The starting design is a nanobody set against a largely helical face of its target, an MTH1187 family thiamine-binding protein from a Gemmatimonadota bacterium. All structures and effects on binding described here are computed, so they may be mistaken. Residues are numbered sequentially along each chain, not by an antibody scheme.

Target: MLFNVTMIPIGAGDNLTEPIAAVVRRIADSGLSYQLTGTSTLIEGEWREVMPLLEACVNELAERHPRVYASITIDHHPGKTDRIREAVQNVEEALGREVRTEP

Starting nanobody: QVQLVESGGGLVRPGGSLRLSCAASGSISSFYDMGWYRQAPGKQRELVARIFDDGDTKYADSVKGRFTISRDNAKNAVYLQMNSLKPEDTAVYYCNAMGKDYLGRYYWGQGTQVTVSS

Co-folded model of the target and the binder:
Amino acid sequence: MLFNVTMIPIGAGDNLTEPIAAVVRRIADSGLSYQLTGTSTLIEGEWREVMPLLEACVNELAERHPRVYASITIDHHPGKTDRIREAVQNVEEALGREVRTEP
Amino acid sequence: QVQLVESGGGLVRPGGSLRLSCAASGSISSFYDMGWYRQAPGKQRELVARIFDDGDTKYADSVKGRFTISRDNAKNAVYLQMNSLKPEDTAVYYCNAMGKDYLGRYYWGQGTQVTVSS
């Protein structure tokens, strides 16, 4: 499954770097495949690998903030793996050229 | 204060076997999943095997049929039986587990070296 996750701690003000870094550290420590983007984090794994991780992320933010807003989008394609890299490659094949995945 | 400690690494000839053990110490009561990762020099850390609290397992394709993961929930321990070892299996092997506590922390061991060479 490919998860696209955004978590926003309410009451953190306009500097979200430290809360985001705490969440990303926890995701990195899981050993799951992930990619941080400008507005979200992509995580690849099974439901039972990812959902306890996301609950833990919400709970960690809630220890320091009065409210947490989270948005989770799930793309489930049975039998497919390495979806983070393949999604870019599939678009490149359809376009007939490479696309930039880093600024 | 939870710590994971790996043991059972060493030097073995191709075709040989090793059994890795990882035990948790400290005040945590249980884990969701436990697993083994490995990292060869100059490579990224990769999943080897994972076992869930219901006994379901997941393996990297490169080790399927050769490696077997198991766990003892009463001891908070995880094991990796590695058979038919190849030089490509040479790496530092790390134990990993996710706690079932409210904050759901991930714990990593310090690693144990496995070397497969003639």
């Amino acid at each position: 499954m490919l998860f696209n996750v955004t978590m926003i701690p309410i009451g953190a003000g306009d500097n979200l770097t430290e809360p985001i870094a705490a969440v990303v550290r926890r995701i990195a420590d899981s050993g799951l495949s992930y990619q941080l983007t400008g507005t979200s984090t992509l995580i690849e794994g099974e439901w039972r690998e990812v959902m306890p991780l996301l609950e833990a992320c919400v709970n960690e933010l809630a220890e320091r903030h009065p409210r947490v807003y989270a948005s989770i989008t799930i793309d489930h394609h049975p039998g497919k793996t390495d979806r983070i890299r393949e999604a870019v490659q599939n678009v490149e094949e359809a376009l007939g050229r490479e696309v930039r995945t880093e600024p | 204060q939870v710590q994971l400690v790996e043991s059972g690494g060493g030097l073995v000839r191709p075709g040989g076997s090793l059994r890795l053990s990882c035990a948790a110490s400290g005040s945590i009561s249980s884990f969701y999943d436990m697993g083994w990762y490995r990292q060869a020099p100059g490579k990224q850390r990769e999943l080897v095997a994972r076992i869930f609290d219901d006994g379901d397992t997941k393996y990297a394709d490169s080790v399927k049929g050769r490696f077997t993961i198991s766990r003892d929930n009463a001891k908070n321990a995880v094991y990796l039986q590695m058979n038919s070892l190849k030089p490509e299996d040479t790496a530092v092997y790390y134990c990993n587990a996710m706690g079932k506590d409210y904050l759901g922390r991930y714990y990593w061991g310090q690693g144990t070296q496995v070397t497969v060479s003639s």

The binder's CDR2 meets a charged patch: R50 and K58 form salt bridges with target E49, D54 and D56 pair with target R48, and F52 lies against both. Binder Y32 and M98 flank target P52. CDR3 reaches from target R26 to E63, while framework Y37 and W108 rest on target G31. Each candidate is built on and compared with the reference, the best design so far.

The first candidate is K58E/M98L/R105K. Binder K58 pairs with target E49, M98 touches P52, and R105 grazes R26. The swaps are predicted to impair binding severely, and no reliable pose emerges. An acid facing E49 is a plausible cause, though three changes share the blame.

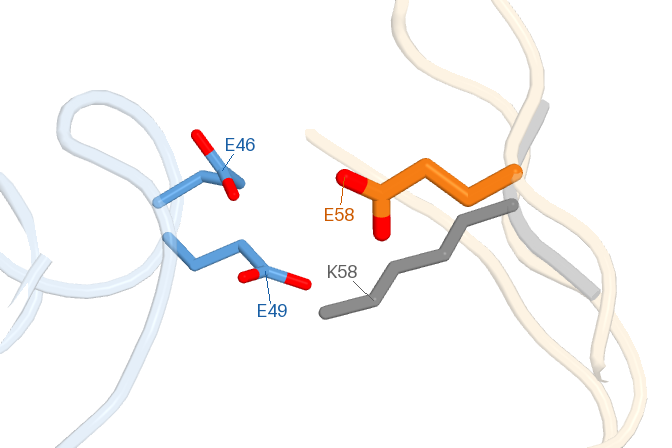
K58E near target E46 and E49, with the old side chain gray, the new one orange and target residues blue. In every panel, a dashed line is a polar contact in that particular model; the text goes by what most predictions agree on, which may be fewer bonds.

K58R/L103F/Y106F changes the same lysine, along with L103, which lies on target N59 and E60, and Y106, which covers D29, S30 and L53. The set is predicted to be tolerated, without gain. R58 bridges to both E46 and E49, F103 touches E60 and E63, and F106 keeps the tyrosine's contacts, suggesting that the hydroxyl is dispensable.

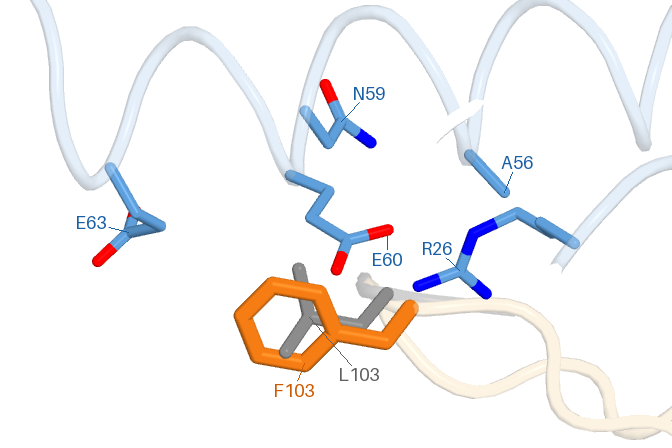
L103F among target R26, N59, E60 and E63.

R50S/Y102D replaces an arginine paired with target E49 and a tyrosine that rests on N59 and E63 and hydrogen-bonds to N59 through its backbone. The modelled interface deteriorates, and the pose is uncertain. Aspartate may be unwelcome so near E63.

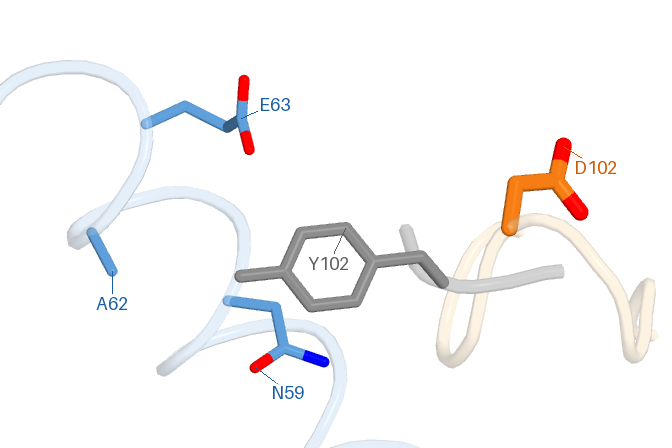
Y102D overlaid on the earlier pose, beside target N59 and E63.

Y102V/Y106L takes away two CDR3 rings, one on target N59 and E63, the other on D29, S30 and L53. This is predicted to be highly damaging. There is no dependable pose to inspect, but branched aliphatic side chains may cover these surfaces less well than flat rings.

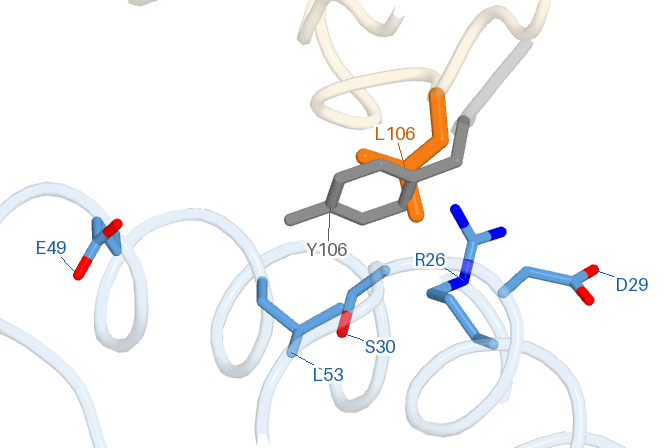
Y106L near target D29, S30 and L53.

R50S/D56W removes the partners in two salt bridges, to target E49 and R48 respectively. Predicted binding is essentially unchanged. S50 makes no lasting contact, while W56 lies against E46 and R48. Either the added surface compensates or these bridges matter little, which makes Y102D the likelier culprit in R50S/Y102D.

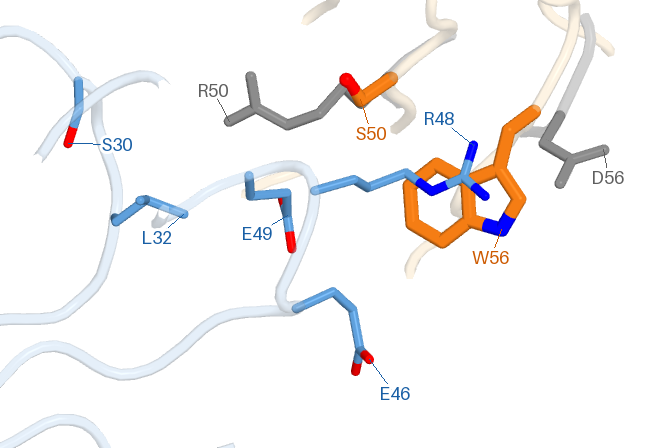
D56W/R50S facing target E46, R48 and E49.

In Y32I/K58E, the outgoing tyrosine touches target P52 and the lysine pairs with E49. The modelled interface deteriorates sharply, leaving no trustworthy pose. A second setback involving K58E strengthens the case for charge repulsion, although losing the ring against proline could contribute.

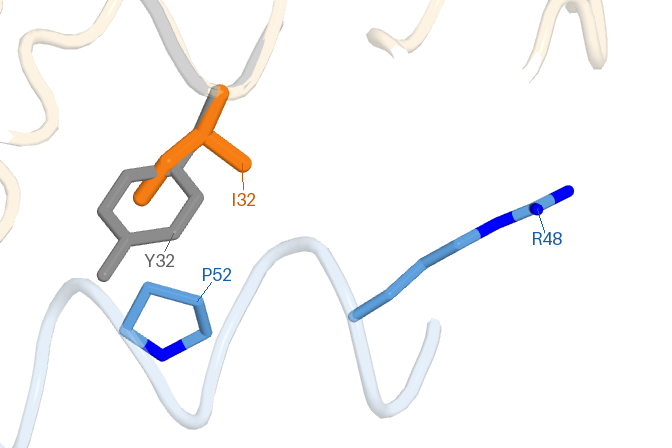
Y32I overlaid on the earlier pose, near target R48 and P52.

D54N/Y102D neutralizes an aspartate paired with target R48 and again replaces the ring on N59 and E63. A large impairment of binding is predicted, with no settled pose. The drop exceeds that of R50S/Y102D, hinting that the charge on D54 matters more than that on R50.

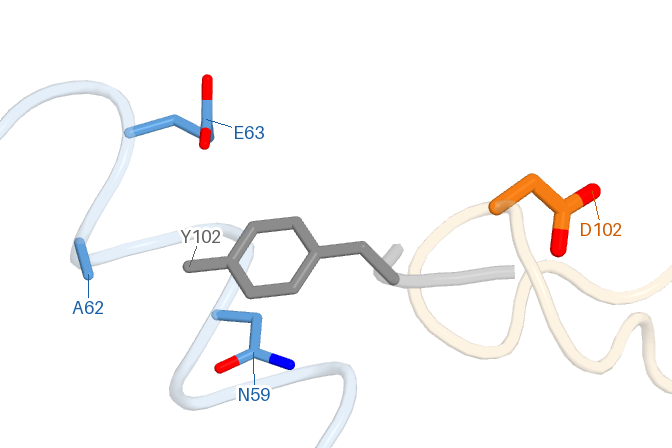
Y102D overlaid on the earlier pose, with target N59, A62 and E63.

D56G/G104D alters another partner of target R48 and a glycine whose backbone hydrogen-bonds to R26. The pair is predicted to be damaging, and its placement is unclear. Since position 56 can do without its charge in R50S/D56W, a looser CDR2 or a poorly fitting D104 may be responsible.

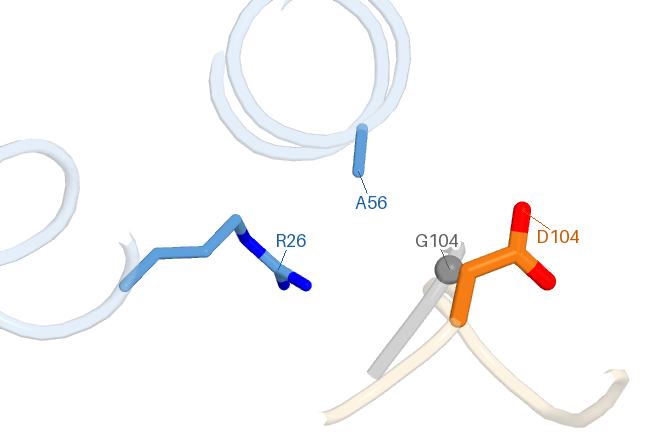
G104D beside target R26 and A56.

K58R/Y102H revisits the lysine at target E49 and the tyrosine on N59 and E63. This combination is predicted to improve binding and becomes the reference. R58 keeps the E49 bridge and also touches E46, while H102 retains the N59 contacts but leaves E63. Arginine's broad charged head and a compact ring may both suit this surface, but neither swap is tested alone.

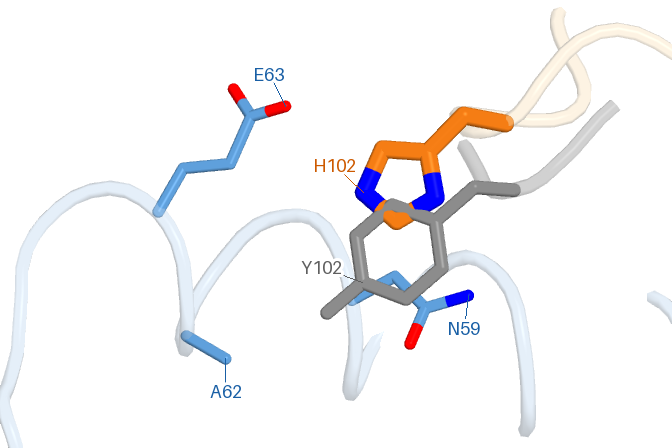
Y102H beside target N59, A62 and E63.

F52W/M98Y enlarges the binder residues lying on target R48 and E49 and on P52, respectively. The modelled interface improves, and both swaps are carried forward. W52 covers the same pair, Y98 only brushes P52 and A56, and H102 loses its hold on N59. These contacts do not readily explain the gain.

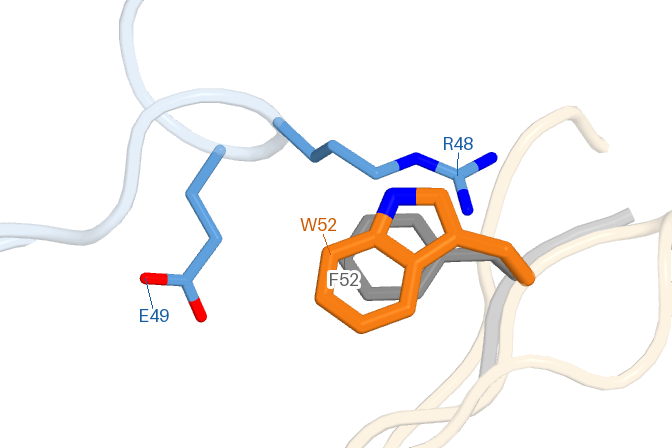
F52W against target R48 and E49.

Next comes D53A/L103Q/Y106D. Binder D53 skims target R48, L103 lies along N59, E60 and E63, and Y106 covers D29, S30 and L53. The result is predicted to be severely damaging, with no credible pose. Trading a ring for an acid beside D29 is one likely liability.

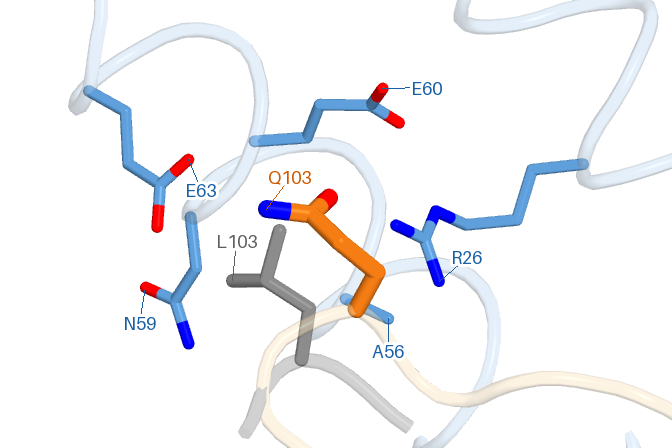
L103Q overlaid on the earlier pose, near target N59, E60 and E63.

N96Q/Y98M/Y106H changes two residues in faint contact, N96 with target S30 and Y98 with P52 and A56, plus the same CDR3 tyrosine. The trio is predicted to be advantageous and becomes the reference. Q96 hydrogen-bonds to the S30 backbone, the restored M98 sits on P52, and H106 keeps D29 and S30. Elsewhere, W52 gains a hydrogen bond to the R48 backbone and H102 returns to N59. Glutamine's longer reach may help, as may a better seating of the whole binder.

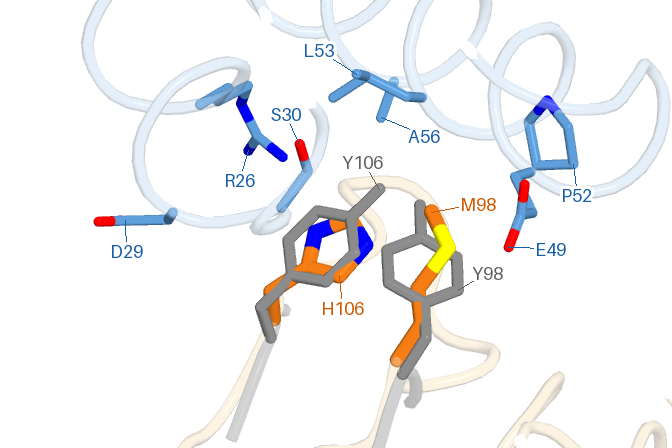
Y106H/Y98M near target D29, S30, P52 and L53.

D33Y/M98Y replaces an aspartate with no steady target contact and the methionine on P52. It is predicted to impair binding, even though Y98 touches P52 and hydrogen-bonds to its backbone. Y33 merely grazes R48 and E49. Because Y98 also appears in an improved candidate, the cause may be Y33 or the changed surroundings; the contacts do not settle it.

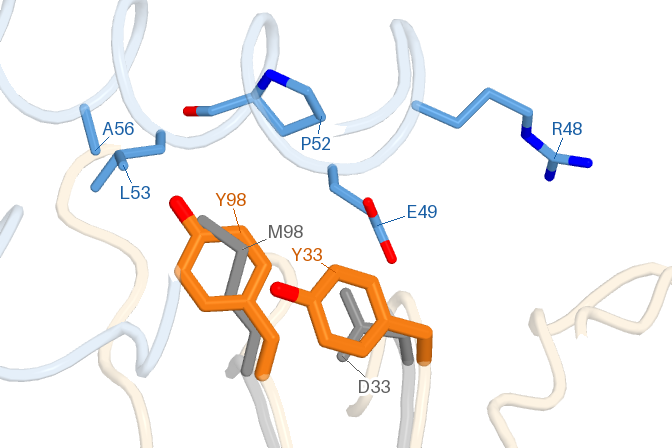
M98Y/D33Y near target R48, E49 and P52.

W52F/H102Y restores two starting residues, replacing the tryptophan on target R48 and E49 and the histidine on N59. The reversal is predicted to be tolerated, and the reference stays. F52 lacks the hydrogen bond to R48, while Y102 keeps the N59 contacts. Binder R58 leaves E49 and nears the like-charged R48, but D53 gains a bridge to R48. Either ring seems serviceable at each position.

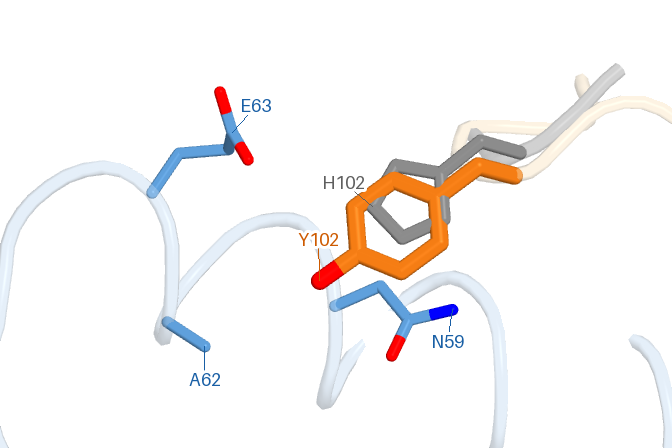
H102Y beside target N59, A62 and E63.

L103A/G104Q changes the leucine along target N59, E60 and E63 and its neighboring glycine, both of which hydrogen-bond to R26 through the backbone. The modelled interface holds level, so neither swap is kept. A103 and H102 lose contact, but Q104 keeps the R26 bond, touches A56 and hydrogen-bonds to N59, and D53 pairs with R48. These additions may offset the losses.

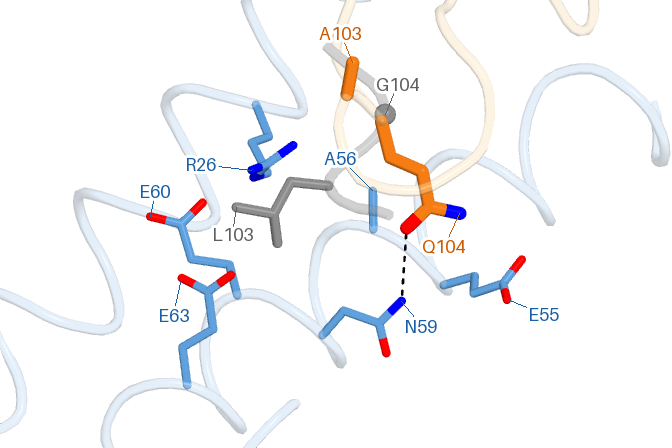
G104Q/L103A among target R26, A56, N59 and E60.

R58H/L103Q/G104E alters those two positions together with the arginine bridging target E46 and E49. Predicted binding suffers greatly. H58, Q103 and H102 all lose contact, and E104, though still bonded to R26, sits close to target E55. Lost salt bridges and added repulsion probably compound each other.

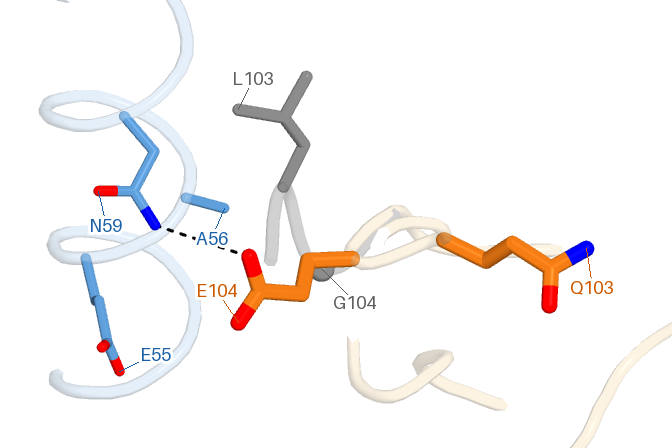
L103Q/G104E near target E55, A56 and N59, with the earlier binder overlaid on the new pose.

The best design overall carries F52W/K58R/N96Q/Y102H/Y106H. It is predicted to bind far better than the start, with moderate confidence in the modelled interface.

Best design: QVQLVESGGGLVRPGGSLRLSCAASGSISSFYDMGWYRQAPGKQRELVARIWDDGDTRYADSVKGRFTISRDNAKNAVYLQMNSLKPEDTAVYYCQAMGKDHLGRHYWGQGTQVTVSS

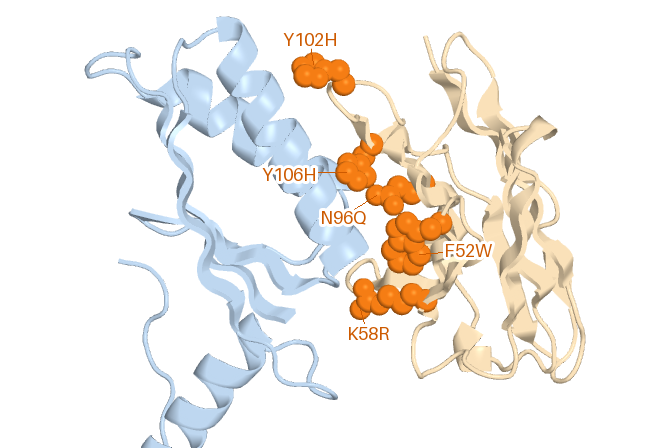
The final complex, with the target pale blue, the binder pale orange and side chains that differ from the start as orange spheres.

For this target, the predictions favor a long, positive side chain at binder position 58 facing target E46 and E49, an acid at 54 for R48, and an aromatic ring at 52 across R48 and E49. In CDR3 they favor tyrosine or histidine at 102 against N59, a ring at 106 over D29 and S30, and backbone hydrogen bonding to R26. Glutamine at 96 and methionine at 98 appear well suited to target S30 and P52. Binder positions 50 and 56 look more forgiving, as does 103, although both candidates with glutamine there fare badly. As the swaps come in groups, these preferences remain inferences, but the most consistent warning is to avoid acids at 58, 102, 104 and 106, where the target presents negative charges of its own.